Biochemist: What is the target, and where is the site?

Structural biologist: It is an E3 ubiquitin-protein ligase from the firefly family, Lampyridae, possibly just one domain. The site is mostly loops, mixing hydrophobic and acidic side chains with exposed backbone. All structures and changes in binding here are computed, not measured.

Biochemist: The target sequence is: MVSIKCKRCRNSILGNGECATLINAHGVKGSNEPQSCSSILEENLFYIDEEQLPDWIHSIVVDAHWSKGKLNCPHCKARIGSFDFVSGVKCACDEYILPPVHIINSKVDIIRL

The two-helix minibinder starts as: QNYIKILIKRFILMSKSQAKKLKGDKSLSRKEKIKEFKKFLIFKLKILINKIEEYLESKIKKQ

A model of the two together, with the target as the first chain:
């Protein structure tokens, strides 16, 4: 479970009392398993569990009819991520589909809870 | 077959979310809710089937 702050404006991108569940490129919580898949090793993005989306992200996704779009900071509108439920991009090992919701690591600060 | 399992899991997730949204929508009659849900399911199911077909064809070609 984590809290997430926008680097530009320093506001939390989550609602009061909300936290996010991070998953890896194979949709698994945690990082202790040895993996050679380069999608797992990717450090530029992190993924949010699409089954436990923060409310404001879920609302955007529903309004977009579960297609694809951008995620912008709700306070300063800086680009912080995106979602894509349509393309079905495979991970580097060809066995998984990359999770559909990601945050750009360089645009946010993650606070482990 | 993790690819196909993930596609099906996402279809179920989207379907459950849409059903919950329509159930709570007081501006629609029950009949309208059913019609909208059917439209949603048909559309997303067509996408799902197409992706499964593409995936299976890609596996055959790589053998």
């Amino acid at each position: 479970m984590v809290s997430i702050k926008c680097k530009r404006c320093r506001n939390s991108i989550l609602g009061n009392g909300e936290c996010a569940t991070l998953i890896n490129a194979h949709g698994v919580k945690g990082s202790n398993e040895p993996q050679s898949c380069s999608s797992i090793l990717e450090e530029n993005l992190f993924y949010i569990d699409e089954e436990q989306l923060p409310d404001w992200i879920h609302s955007i996704v529903v309004d977009a009819h579960w297609s694809k779009g951008k995620l912008n900071c709700p306070h300063c509108k800086a680009r912080i991520g995106s979602f894509d439920f349509v393309s079905g991009v495979k991970c580097a090992c060809d066995e998984y589909i990359l999770p559909p919701v990601h945050i750009i690591n360089s645009k946010v600060d993650i606070i482990r809870l | 077959q993790n690819y196909i399992k993930i596609l099906i899991k996402r279809f179920i997730l989207m379907s459950k979310s849409q059903a919950k949204k329509l159930k709570g929508d007081k501006s629609l009659s029950r009949k309208e809710k059913i019609k909208e849900f059917k439209k949603f399911l048909i559309f997303k199911l067509k996408i799902l089937i197409n992706k499964i077909e593409e995936y299976l064809e890609s596996k055959i070609k790589k053998q």

What does R10F+K51Y do?

Structural biologist: Predicted binding is reduced. In the binder's first helix, Arg10 forms a salt bridge with target Glu50, hydrogen-bonds to the Leu98 backbone and rests against Ile97 and Pro100. Lys51, in the second helix, bonds to the target backbone at Val86 and Ser87. Phenylalanine cannot supply arginine's polar contacts, but the variant has no reliable pose, so the cause stays open.

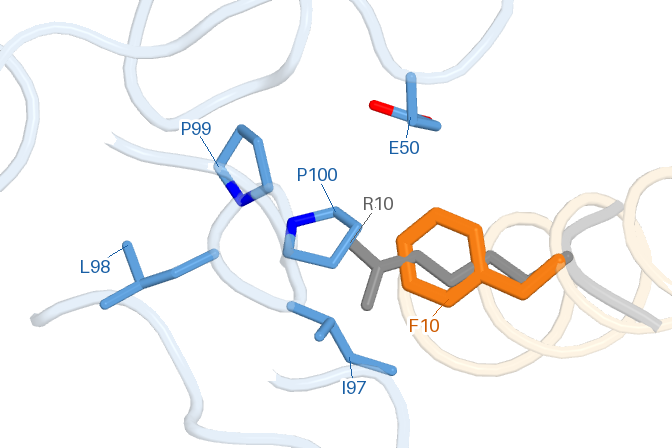
R10F near target Glu50 and Ile97 to Pro100, with the old side chain gray, the new one orange and target residues blue. Each close-up shows one of several predicted models, with close polar atoms joined by dashes; a bond that most other predictions lack is treated as absent in the text.

Biochemist: And K9E+S17A?

Structural biologist: Predicted affinity decreases sharply, again without a trustworthy pose. Binder Lys9 pairs with target Glu51, which glutamate would probably repel. Binder Ser17 touches target Trp66 and hydrogen-bonds to His58, a bond alanine cannot make. Either swap could be responsible.

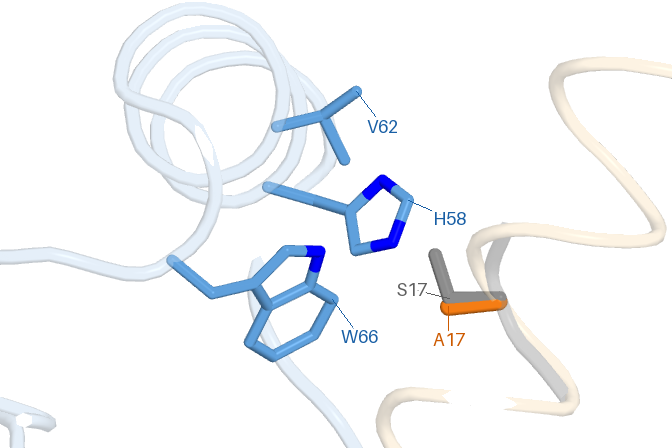
S17A, overlaid on the earlier design's pose, near target His58, Val62 and Trp66.

Biochemist: What about S17D alone?

Structural biologist: It is predicted to be neutral. Aspartate keeps the bond to target His58 and lies against both His58 and Trp66, apparently doing serine's job. The parent sequence stays.

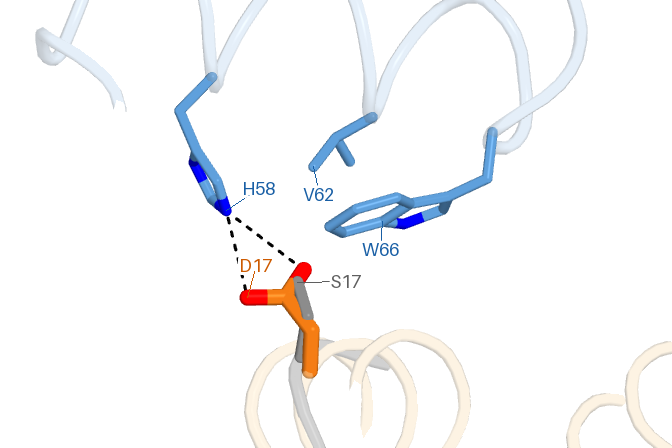
S17D beside target His58, Val62 and Trp66.

Biochemist: How does K51N fare?

Structural biologist: It is predicted to be beneficial and becomes the parent sequence. Asparagine keeps the bond to the target's Val86 backbone and gives up Ser87; a short, neutral amide may cost less to hold there than a flexible lysine. Elsewhere, binder Tyr3 gains a bond to the target's Gly88 backbone and binder Met14 reaches target Phe85, while binder Ser17 loses its bond to target His58.

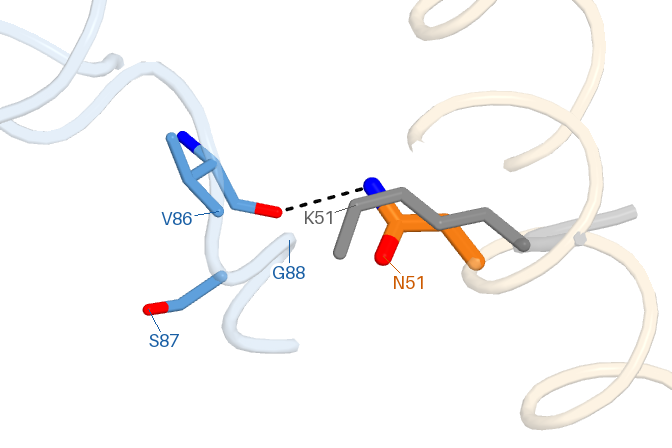
K51N beside target Val86, Ser87 and Gly88.

Biochemist: What happens with L7R+S17V?

Structural biologist: The design scores below the parent sequence. Like leucine, binder Arg7 touches target Ile97, and it adds bonds to the Val86 and Ser87 backbone. Binder Val17 stays against target Trp66. However, both recent gains disappear, along with the salt bridge from binder Arg10 to target Glu50, perhaps outweighing the new bonds.

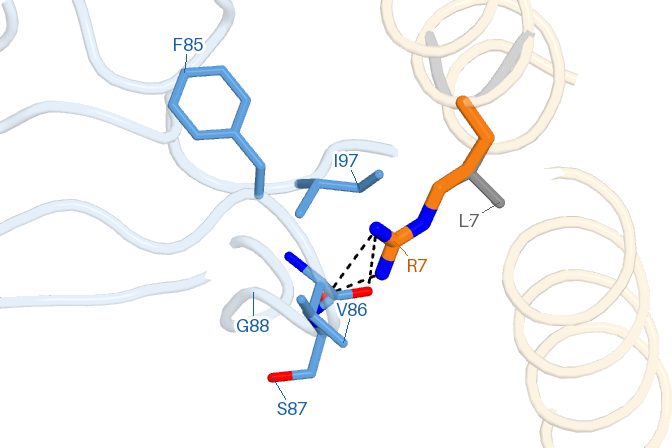
L7R near target Phe85 to Gly88 and Ile97.

Biochemist: And L7H+N51H?

Structural biologist: Predicted affinity decreases. The histidines preserve the old contacts, position 7 with target Ile97 and position 51 with the Val86 backbone. Bonds are lost elsewhere, from binder Tyr3 to target Gly88 and binder Ser58 to target Lys90, so the rings may disturb the fit nearby.

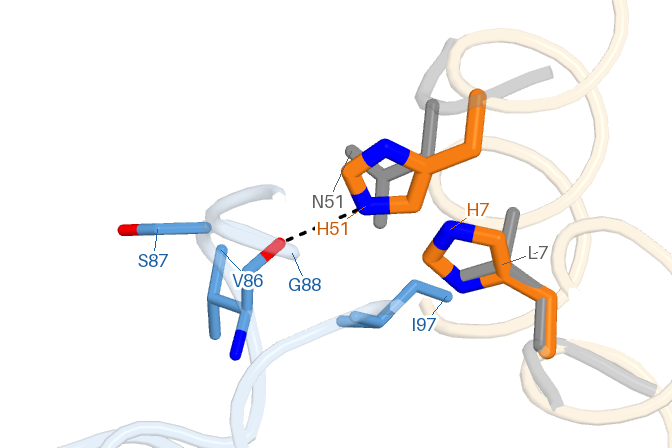
L7H+N51H near target Val86, Ser87, Gly88 and Ile97.

Biochemist: What does S17Q+K44H give?

Structural biologist: Predicted binding is improved, and both swaps enter the parent sequence. Binder Gln17, longer than serine, restores the bond to target His58 while still touching Trp66. In the second helix, His44 retains lysine's bond to the target's His65 backbone and its packing against Trp66, but drops the bond to Trp66's backbone. Neither swap can be credited separately.

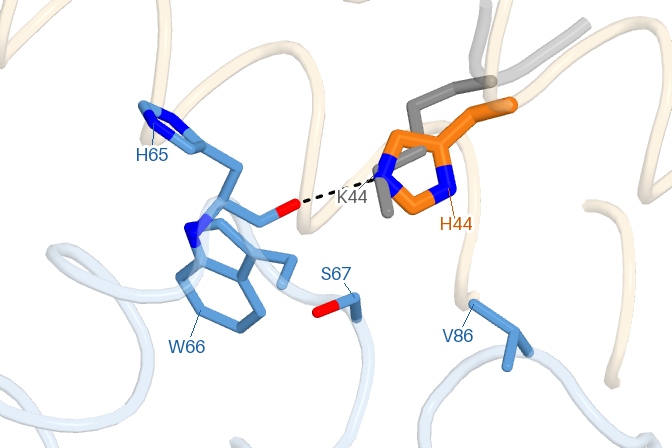
K44H near target His65, Trp66, Ser67 and Val86.

Biochemist: How about F40I+Y55K?

Structural biologist: That pair is predicted to be deleterious. Binder Phe40 covers target His65 and Trp66, whereas isoleucine reaches only His65. Binder Tyr55 merely grazes target Lys90 and Asp94; lysine lies along Lys90 and bonds to the Gly88 backbone, which binder Tyr3 releases. Losing aromatic packing or bringing two lysines together could be the cost.

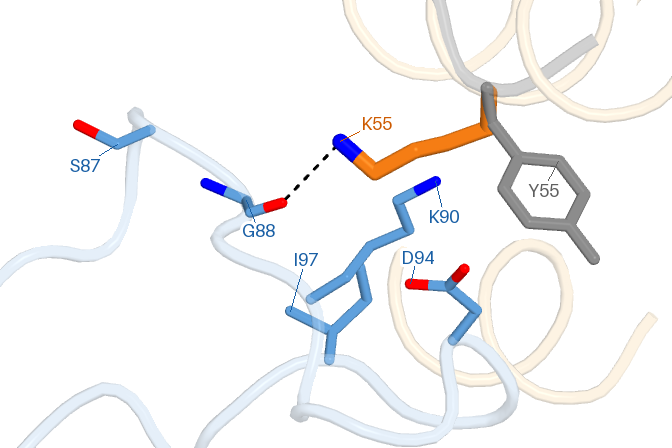
Y55K near target Gly88, Lys90 and Asp94.

Biochemist: And L7I+M14Q?

Structural biologist: The design scores far below the parent sequence. Isoleucine, branching closer to the backbone than leucine, hardly reaches target Ile97. Binder Gln14 touches target Trp66 and Phe85 as methionine does, but sets a polar amide against those rings. Both swaps plausibly weaken hydrophobic packing.

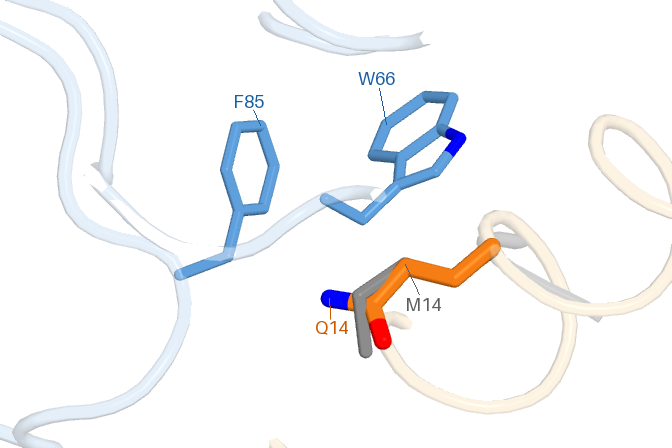
M14Q beside target Trp66 and Phe85.

Biochemist: What does R10E do?

Structural biologist: Predicted affinity decreases steeply. Arginine's packing against target Ile97 and Pro100 goes, as does its bond to the Leu98 backbone. The glutamate instead sits against target Glu50, so charge repulsion probably compounds those losses.

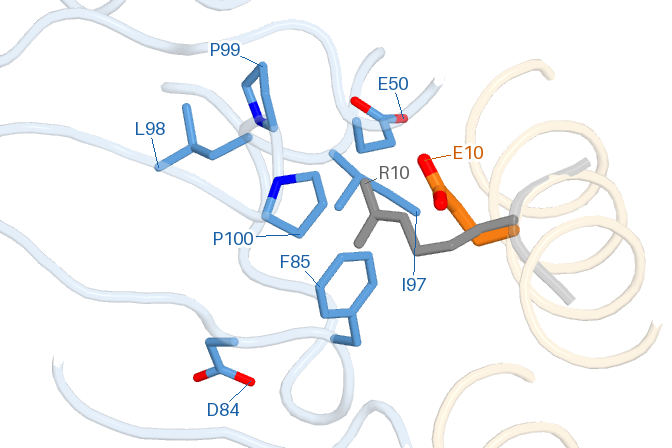
R10E near target Glu50 and Ile97 to Pro100.

Biochemist: And Y3L+F43H?

Structural biologist: Predicted binding is essentially unchanged, so neither is kept. Binder Leu3 lacks tyrosine's bonds to the target backbone at Gly88 and Glu95, but packs against Lys90, Glu95, Tyr96 and Ile97, which may compensate. Binder Phe43 only brushes target Val86, and histidine makes no lasting contact.

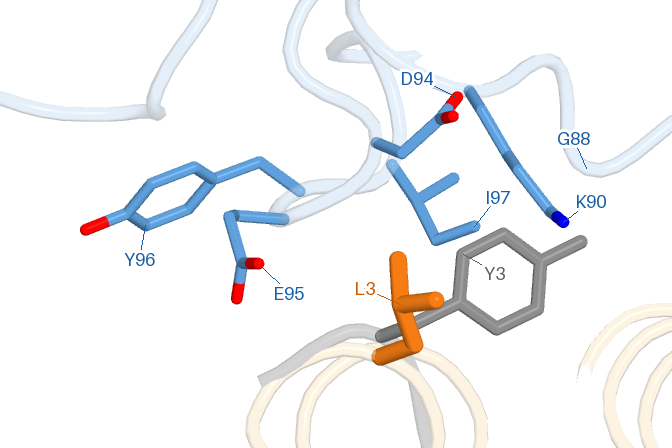
Y3L near target Gly88, Lys90 and Asp94 to Ile97.

Biochemist: How does M14I compare?

Structural biologist: It is predicted to be neutral and is not carried forward. Isoleucine meets target Trp66 and Phe85 just as methionine does, suggesting that either hydrophobic shape suits those rings.

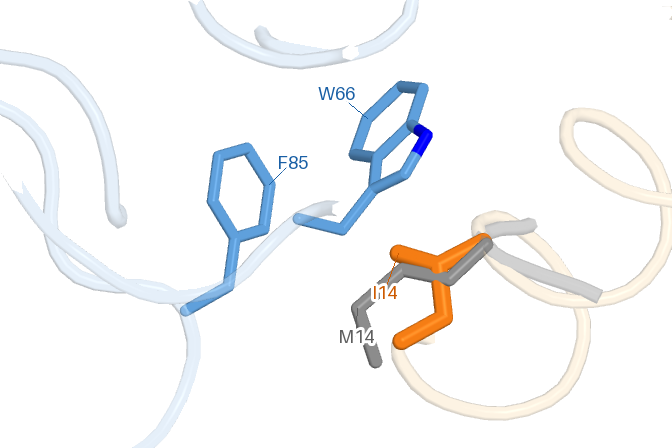
M14I beside target Trp66 and Phe85.

Biochemist: And I60L?

Structural biologist: It scores level with the parent sequence, which stays. Neither side chain, late in the binder's second helix, touches the target consistently.

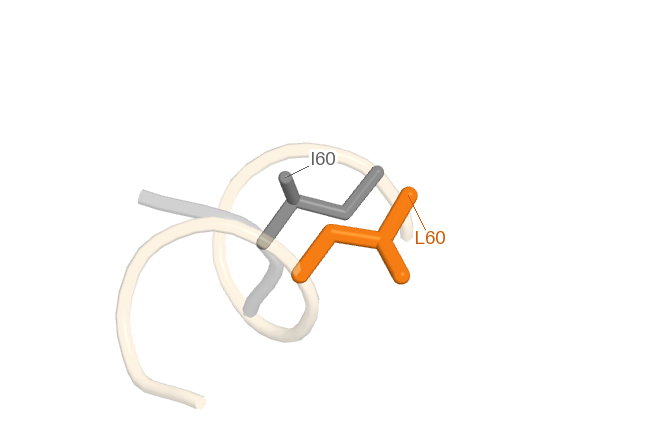
I60L, with no target residue close enough to draw.

Biochemist: What about R10A+K21Y?

Structural biologist: Predicted binding is greatly reduced. Binder Tyr21 rests on target Val62 as lysine does, but binder Ala10 keeps none of arginine's contacts. Binder Asn2 also leaves target Tyr96. Losing arginine is the likelier cause, though this design does not isolate it.

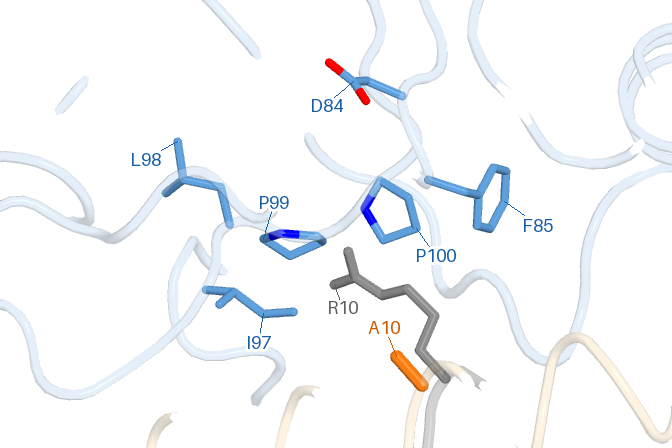
R10A near target Phe85 and Ile97 to Pro100.

Biochemist: And R10L+N51Y?

Structural biologist: Predicted affinity decreases. Binder Leu10 touches target Glu50 and Pro100, but loses Ile97 and the Leu98 backbone bond. Binder Tyr51 extends asparagine's backbone bonding from target Val86 to Ser87 and Gly88, while binder Tyr3 loses its bond to that glycine. The added contacts apparently cannot offset the losses.

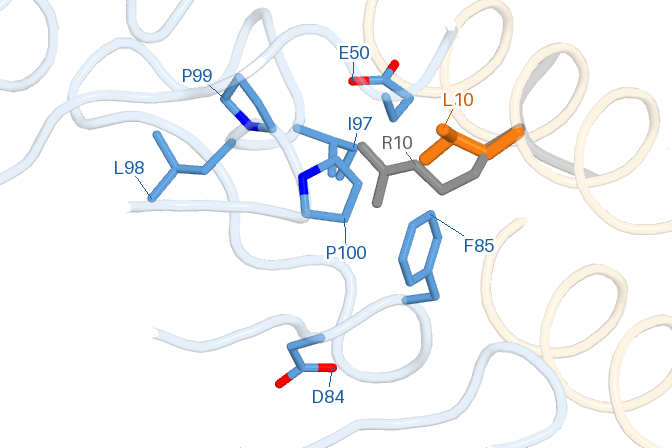
R10L near target Glu50 and Ile97 to Pro100.

Biochemist: What does L7M+N51T do?

Structural biologist: It is predicted to be deleterious. Methionine keeps leucine's contact with target Ile97, but threonine, perhaps too short, loses asparagine's bond to the Val86 backbone. Binder Ile6 also slips off target Ile97.

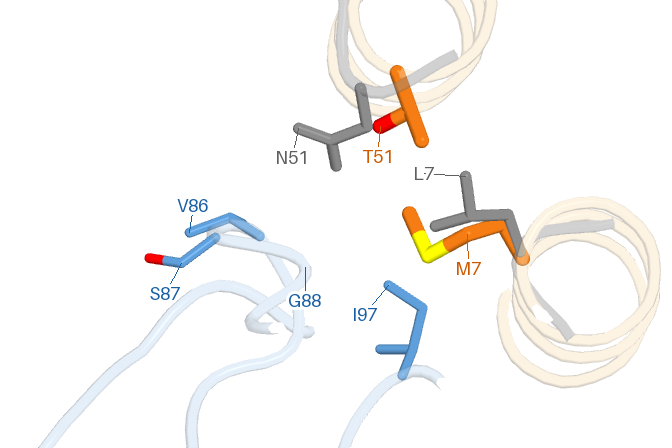
L7M+N51T near target Val86, Ser87, Gly88 and Ile97.

Biochemist: And I6A+L13F?

Structural biologist: Predicted affinity increases, and both swaps are kept. Binder Phe13 retains leucine's contacts with target Glu50 and Glu51 and also reaches Trp66. Binder Ala6 still touches target Ile97 but gives up Tyr96, as does binder Asn2. The added aromatic packing may outweigh those losses, though the swaps are not tested apart.

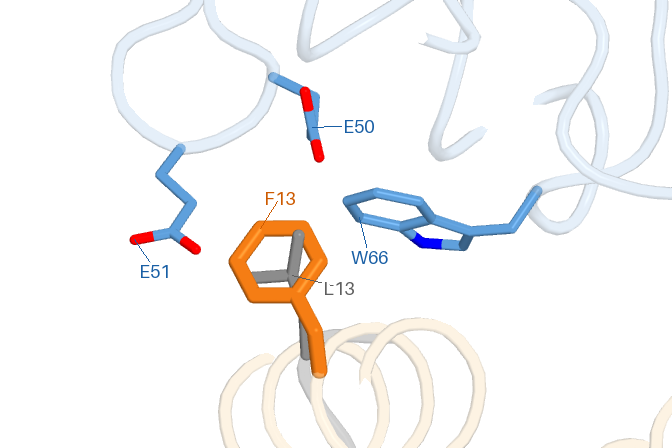
L13F beside target Glu50, Glu51 and Trp66.

Biochemist: Which design is best overall?

Structural biologist: That one, carrying I6A+L13F+S17Q+K44H+K51N. It scores far above the start, with a confidently predicted interface: QNYIKALIKRFIFMSKQQAKKLKGDKSLSRKEKIKEFKKFLIFHLKILINNIEEYLESKIKKQ

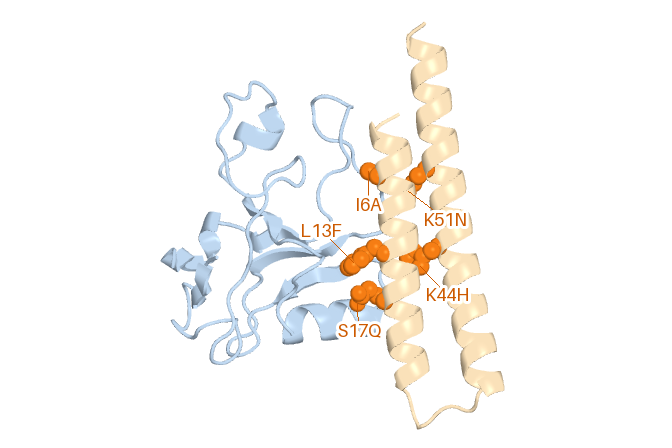
The final complex, target pale blue and binder pale orange, with side chains that differ from the start as orange spheres.

Biochemist: So what does this target want from a binder?

Structural biologist: The predictions favor arginine at binder position 10, lying across target Phe85, Ile97 and Pro100 and bonding to the Leu98 backbone. Around target Trp66, they favor phenylalanine at binder positions 13 and 40, methionine or isoleucine at 14, and histidine at 44. Target Ile97 suits binder Leu7, with tyrosine or leucine at 3 and alanine sufficing at 6. Binder Gln17 and Asn51 supply neutral hydrogen-bonding partners for target His58 and the Val86 backbone.

They disfavor replacing binder Arg10, especially with an acid facing target Glu50. With less certainty, because those swaps come in pairs, they also argue against glutamate at binder position 9, a polar residue at 14, and replacing Leu7 or Asn51.